Q: What chemical problem does this site on interleukin-1 family member 10, from muroid rodents, pose for a nanobody?

A: Its strands, loops and helices mix charged and amide side chains with hydrophobic ones. A binder has to cover the nonpolar surface while leaving the polar groups with partners or access to water.

Q: Here is the target: MCSLPMARYYIIKDAHQKALYTRNGQLLLGDPDSDNYSPEKVCILPNRGLDRSKVPIFLGMQGGSCCLACVKTREGPLLQLEDVNIEDLYKGGEQTTRFTFFQRSLGSAFRLEAAACPGWFLCGPAEPQQPVQLTKESEPSTHTEFYFEMSR

And here is the starting nanobody: EVQVVESGGGLVQPGGSLRLSCAASGFSFSSNLVNLGWYRQAPGNQHERVAIILKYGGTIYPDSVKGRFTISRDNAKNTGYLQMNSLKSEDTAVYYCATYVTSGLKDPAEYWGQGTQVTVSS

A model of the two together, with the target as the first chain:
Amino acid sequence: MCSLPMARYYIIKDAHQKALYTRNGQLLLGDPDSDNYSPEKVCILPNRGLDRSKVPIFLGMQGGSCCLACVKTREGPLLQLEDVNIEDLYKGGEQTTRFTFFQRSLGSAFRLEAAACPGWFLCGPAEPQQPVQLTKESEPSTHTEFYFEMSR
Amino acid sequence: EVQVVESGGGLVQPGGSLRLSCAASGFSFSSNLVNLGWYRQAPGNQHERVAIILKYGGTIYPDSVKGRFTISRDNAKNTGYLQMNSLKSEDTAVYYCATYVTSGLKDPAEYWGQGTQVTVSS
């Protein structure tokens, strides 16, 4: 568990009530009733080095011991988990952009835009049991809408 | 100096199999690897990503190779692999290994090999 008092923990779900979880270094969406998994308690801390109106955040998995990152490649951005403690990101360090997502409001839902690759958003897969990916904004869908439920 | 070198390409009949290797030096998979990928390029085309293996072992494939190709790695040998089964003429290309490598929070650096030719022909 991240020890910083600013840390907030959320169960993050899509529009179909599937919750984020991790398996084998990948981020997935699952139905807790049918998929035999525990939802991830996602640790969230703000990126204090950026404009607060964009709601820049870090997303920590496994109690904040690894973090979600967007890495640009020649074929487009790649979403992955990196072994970086979210507290180190929060303290402000060099090169936190690949770990930063903008939490953009959309009614009662949010979209998560990768700061490292503007215009690309977290997107649930079309097929179950496939990893969460990034998609370009030109094709908006309910697969980019997420709901943050505070976890105790 | 960071280097990656592909091997294992060749000529194979449709339906056949090949195993490509990506030998890395100048960094450690266990300490510095962010991800390792296999890419291919046929004449006149851009690079197509055909497999990625993440630091924690997760894998990603496009539909064109899913179920036929398997990426893996051996951290002790500092080597990645691409097992290609049920090969088709459409798989004919130069195959490249690419790595993204970092230390801590530094931005990853990208390193590519020179490629190995795979030809699927009767």

How are the designs compared?

A: Each is made from the baseline, the best design so far, and judged against it. All structures and effects on binding come from a model, and nothing is measured. Numbering runs sequentially along each chain, not by an antibody scheme.

Q: What happens with Y56D and D107P?

A: In the binder, CDR2's Tyr56 rests against target Gly25, Leu81 and Asp83, while CDR3's Asp107 makes a salt bridge with target Arg98 and a backbone hydrogen bond with target Gln95. The predicted effect is negative. No reliable binding arrangement emerges. An aspartate at 56 might repel target Asp83, but the changes cannot be separated.

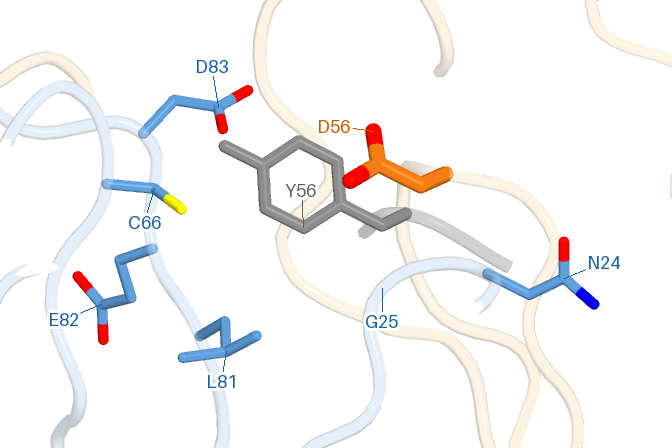
Y56D near target Gly25, Leu81 and Asp83, with the old side chain gray, the new one orange and target residues blue. Throughout, dashed lines are the polar contacts of just the one model drawn; the text counts only contacts that most of the models share.

Q: And L105Y?

A: Leu105 in CDR3 lies against target Val84 and Leu89, and its backbone bonds to target Arg98. This change has a negative predicted effect. The binder's placement becomes uncertain, perhaps because tyrosine is too large or polar for that hydrophobic patch.

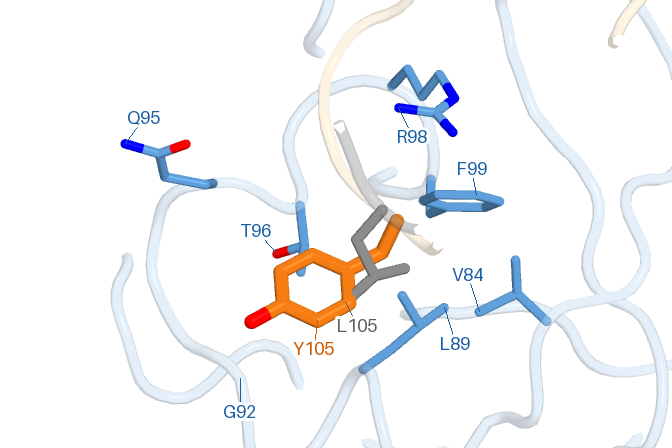
L105Y beside target Val84, Leu89, Arg98 and Phe99.

Q: What about G57V with G104N?

A: Binder Gly57 only grazes target Asn24, as binder Gly104 does target Arg98. The predicted effect is negative, and there is no dependable complex to inspect. These loops may need glycine's small size or backbone freedom at one or both positions.

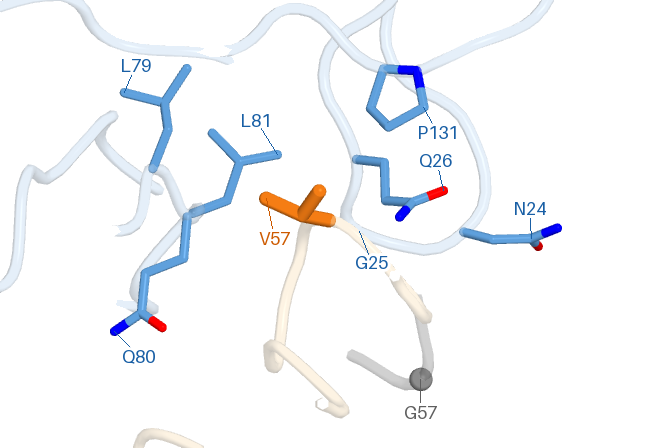
G57V overlaid on the earlier design's pose, near target Asn24, Gly25 and Gln26.

Q: How do L33N and D107P fare?

A: Leu33 in CDR1 has no lasting target contact, and binder Asp107 engages target Gln95 and Arg98. The predicted effect is strongly positive, and this design becomes the baseline.

Binder Asn33 brushes target Gln80, Leu81 and Glu82, while binder Pro107 gives up the salt bridge and leans on target Gln95. Framework Tyr39 and His47 now reach target Glu75, though framework Arg49 loses its backbone bond there and binder Tyr56 stops packing against target Leu81 and Asp83. Asparagine may suit the polar surroundings and proline may steady CDR3, but neither can be credited alone.

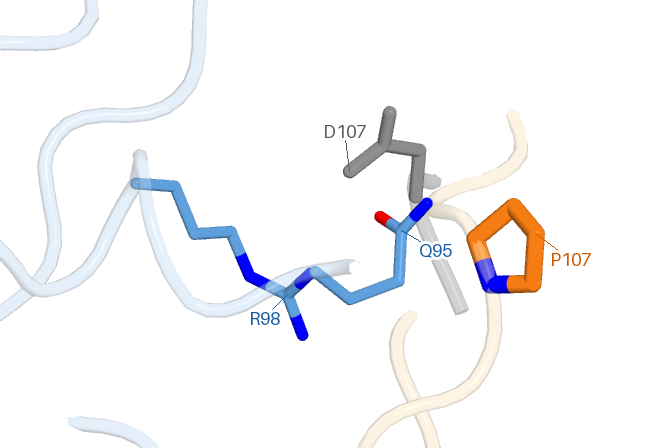
D107P with target Gln95 and Arg98.

Q: What do Y100R and L105D do?

A: In this baseline, binder Tyr100 contacts target Thr73, and binder Leu105 sits among target Val84, Asp88 and Phe99. The pair has a strongly negative predicted effect. No credible pose results. Both changes put charge where uncharged side chains pack, which probably makes shedding water costly, and the aspartate could also repel target Asp88.

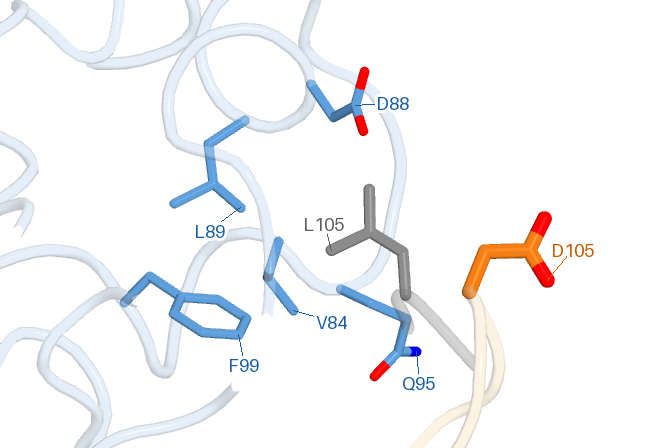
L105D overlaid on the earlier design's pose, among target Val84, Asp88 and Phe99.

Q: And L54F with P107S?

A: Leu54 in CDR2 touches target Gln26, and binder Pro107 touches target Gln95. The predicted effect is positive, so both changes enter the baseline.

Binder Phe54 spans target Gln26, Leu78 and Gln80, and binder Ser107 hydrogen-bonds to target Gln95. In CDR2, Gly58 gains a backbone-to-backbone bond with target Asn24, and Ile60 meets target Pro131. The broader ring plausibly covers the strands better, although serine may contribute.

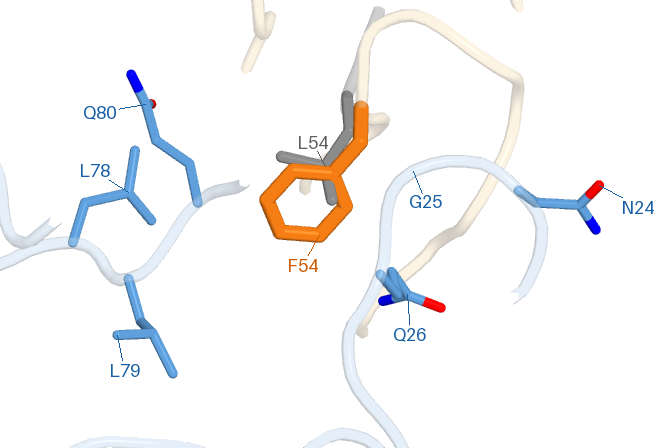
L54F beside target Gln26, Leu78 and Gln80.

Q: What comes of F54W and K106L?

A: Binder Phe54 has the contacts just described, and binder Lys106 bonds through its backbone to target Arg98. Here the predicted effect is negative. Tryptophan keeps target Gln26 and Gln80 but loses Leu78, while leucine lacks the backbone bond and only skims target Gln95 and Arg98. Either loss could explain the result.

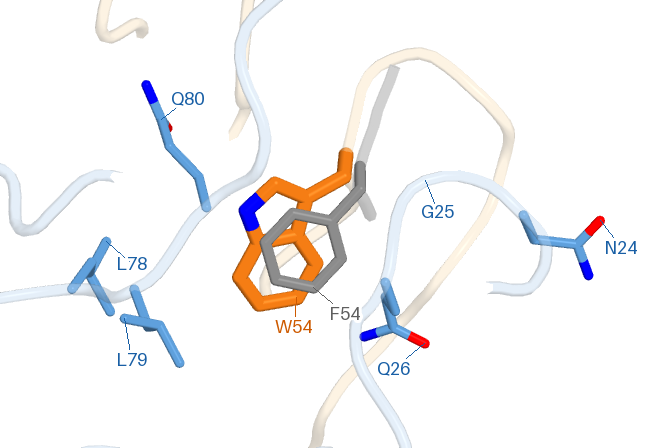
F54W with target Gln26, Leu78 and Gln80.

Q: How about Y56N and G57R?

A: Binder Tyr56 lies on target Gly25 and hydrogen-bonds to target Asp83, while binder Gly57 hardly reaches target Asn24. The predicted effect is about neutral, and the baseline stays. Asparagine packs against target Asn24 and Gly25, arginine makes only glancing contact with Asn24, and binder Ile52 picks up target Leu78. The new packing may offset the lost bond.

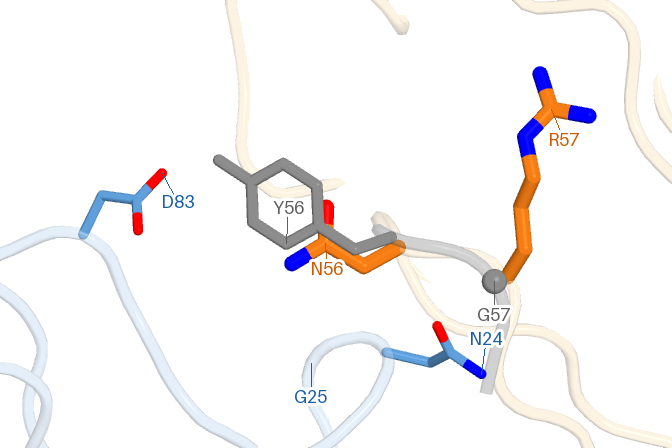
Y56N and G57R near target Asn24, Gly25 and Asp83.

Q: What does T102V do on its own?

A: Thr102 in CDR3 both touches and hydrogen-bonds to target Glu82. Replacing it has a negative predicted effect. Valine keeps the packing without the bond, and binder Tyr100 loses contact with target Leu78. Since valine is close to threonine in shape, the missing hydroxyl is the likely cause.

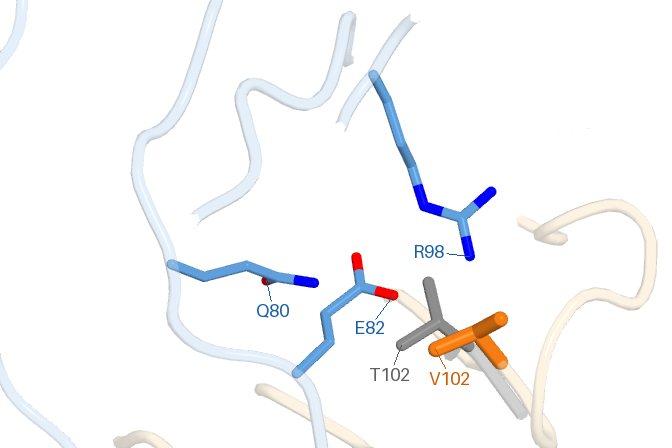
T102V near target Gln80, Glu82 and Arg98.

Q: And Y100F together with S107P?

A: Binder Tyr100 rests on target Thr73 and Leu78, and binder Ser107 bonds to target Gln95. The predicted effect is positive, making this the baseline. Phenylalanine keeps the ring's contacts, and proline trades the hydrogen bond for packing against the same glutamine. The contacts do not explain the gain, though removing an unpaired hydroxyl or stiffening the loop might.

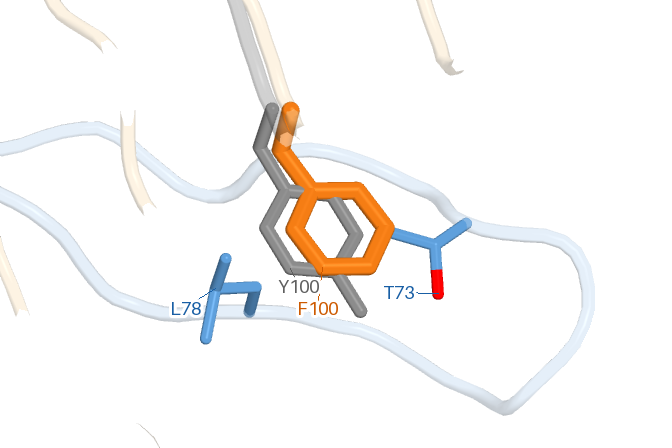
Y100F with target Thr73 and Leu78.

Q: What happens with N33K and F100V?

A: Binder Asn33 just brushes target Glu82, while binder Phe100 covers target Thr73 and Leu78. For this design the predicted effect is negative. Lysine reaches target Asp83, but valine only grazes target Val71 and Thr73. It is probably too short to replace the ring, although lysine may share the blame.

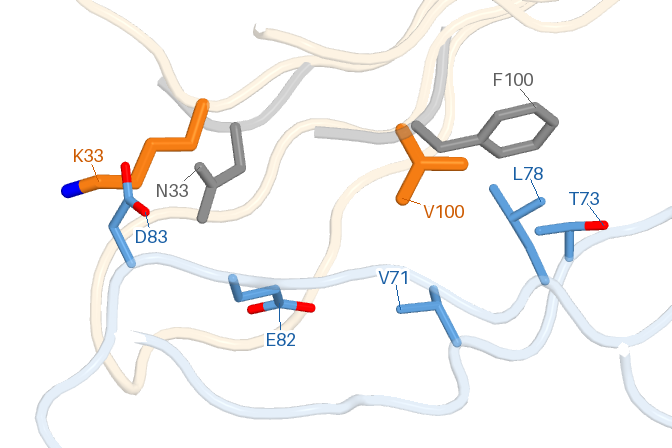
F100V and N33K with target Val71, Thr73, Leu78, Glu82 and Asp83.

Q: What about N35L and P107D?

A: Asn35 in CDR1 hydrogen-bonds to target Gln80, and binder Pro107 leans on target Gln95. Together the changes have a negative predicted effect.

Leucine contacts target Leu78 and Gln80 without the bond, and aspartate scarcely meets target Gln95 and Arg98. Binder Phe54 and Phe100 lose target Leu78, and binder Leu105 loses target Phe99. New packing, by binder Arg49 against target Glu75 and Leu78 and by binder Phe100 against target Val71, apparently fails to compensate.

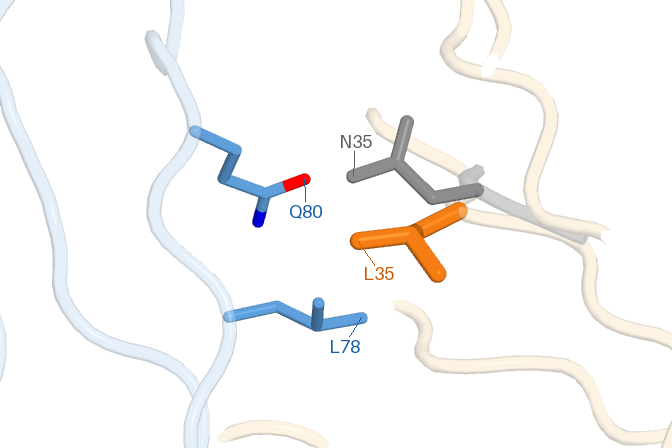
N35L beside target Leu78 and Gln80.

Q: How do N35D and I60F fare?

A: Binder Asn35 has its bond to target Gln80, and binder Ile60 sits against target Pro131 and Gln133. The predicted effect is large and negative. With no trustworthy pose, the reason is open: aspartate may bury an unpaired charge, or phenylalanine may crowd the space that isoleucine fills.

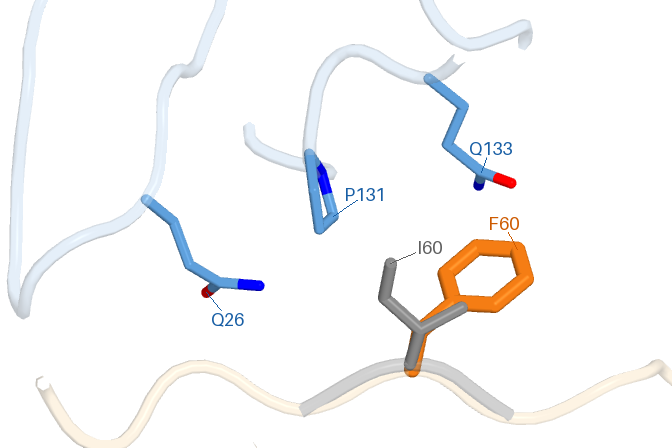
I60F overlaid on the earlier design's pose, near target Gln26, Pro131 and Gln133.

Q: And N33L with K55R?

A: Binder Asn33 lightly touches target Glu82, and Lys55 in CDR2 forms a salt bridge with target Asp83. The predicted effect is strongly negative.

Leucine packs against target Glu82, arginine keeps the salt bridge, and binder Phe54 loses target Gln80. These shifts hardly account for so large a drop. Since the reverse change, L33N, is part of a large predicted gain, leucine may be ill suited here, but no design isolates position 33.

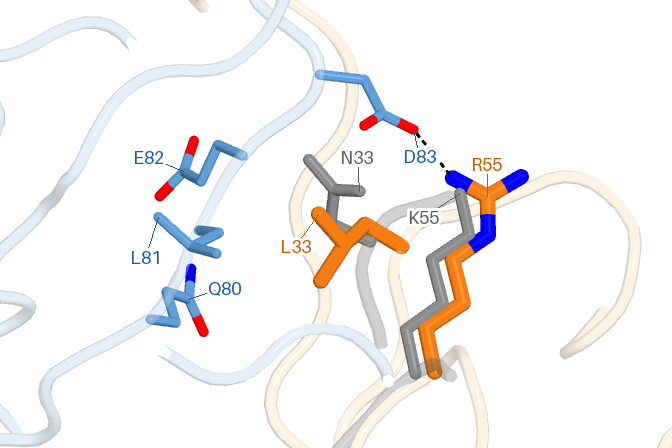
N33L and K55R near target Gln80, Glu82 and Asp83.

Q: What does F54Y do?

A: Binder Phe54 lies across target Gln26, Leu78 and Gln80. The change has a positive predicted effect and joins the baseline. Tyrosine keeps target Gln26 and Gln80, gives up Leu78, and hydrogen-bonds to the backbone of target Leu79. Binder Leu105 also gains contact with target Asp88. The hydroxyl probably anchors the ring to the strand, outweighing the lost packing.

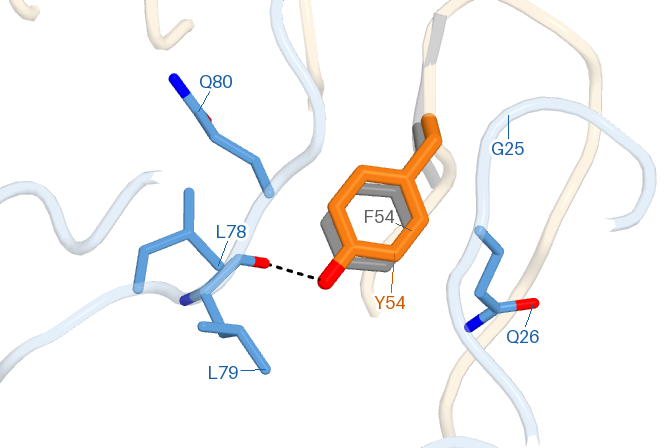
F54Y with target Gln26, Leu78, Leu79 and Gln80.

Q: Which design is best overall?

A: That one, which differs from the start by L33N, L54Y, Y100F and D107P. Their combined predicted effect is strongly positive, and the interface is modelled with confidence. Its sequence is: EVQVVESGGGLVQPGGSLRLSCAASGFSFSSNNVNLGWYRQAPGNQHERVAIIYKYGGTIYPDSVKGRFTISRDNAKNTGYLQMNSLKSEDTAVYYCATFVTSGLKPPAEYWGQGTQVTVSS

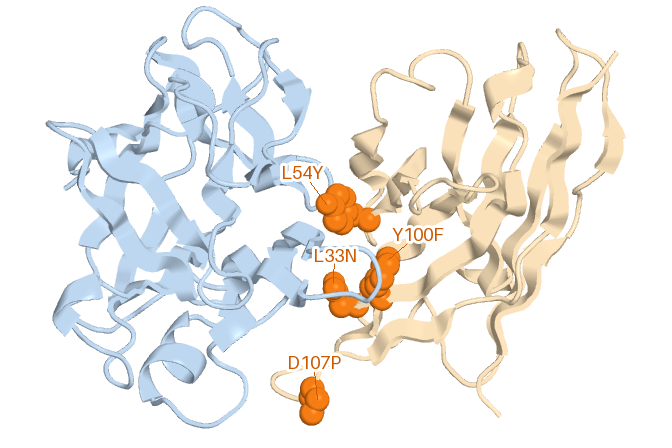
The whole final complex, with the target pale blue, the binder pale orange and side chains that differ from the start as orange spheres.

Q: So what does this target want from a binder?

A: The predictions favor aromatic rings over the target's strands: binder Tyr54, bonded to the backbone of target Leu79, and binder Phe100, against target Thr73 and Leu78. They favor leucine at binder position 105, against target Val84 and Phe99, and small, neutral polar residues at binder positions 33, 35 and 102, near target Gln80 and Glu82, although binder Thr102 shows only packing in the final complex.

Around these, binder Ile60 meets target Pro131, CDR2's backbone bonds to target Asn24 and Gln26, and CDR3's backbone bonds to target Arg98, with binder Pro107 against target Gln95. Framework Tyr39, His47 and Trp112 gather around target Glu75.

As for what to avoid in the binder, single changes argue against tyrosine at 105 and valine at 102. Less certainly, paired changes argue against charge at 35, 100 or 105, leucine at 33, tryptophan at 54 and a short side chain at 100.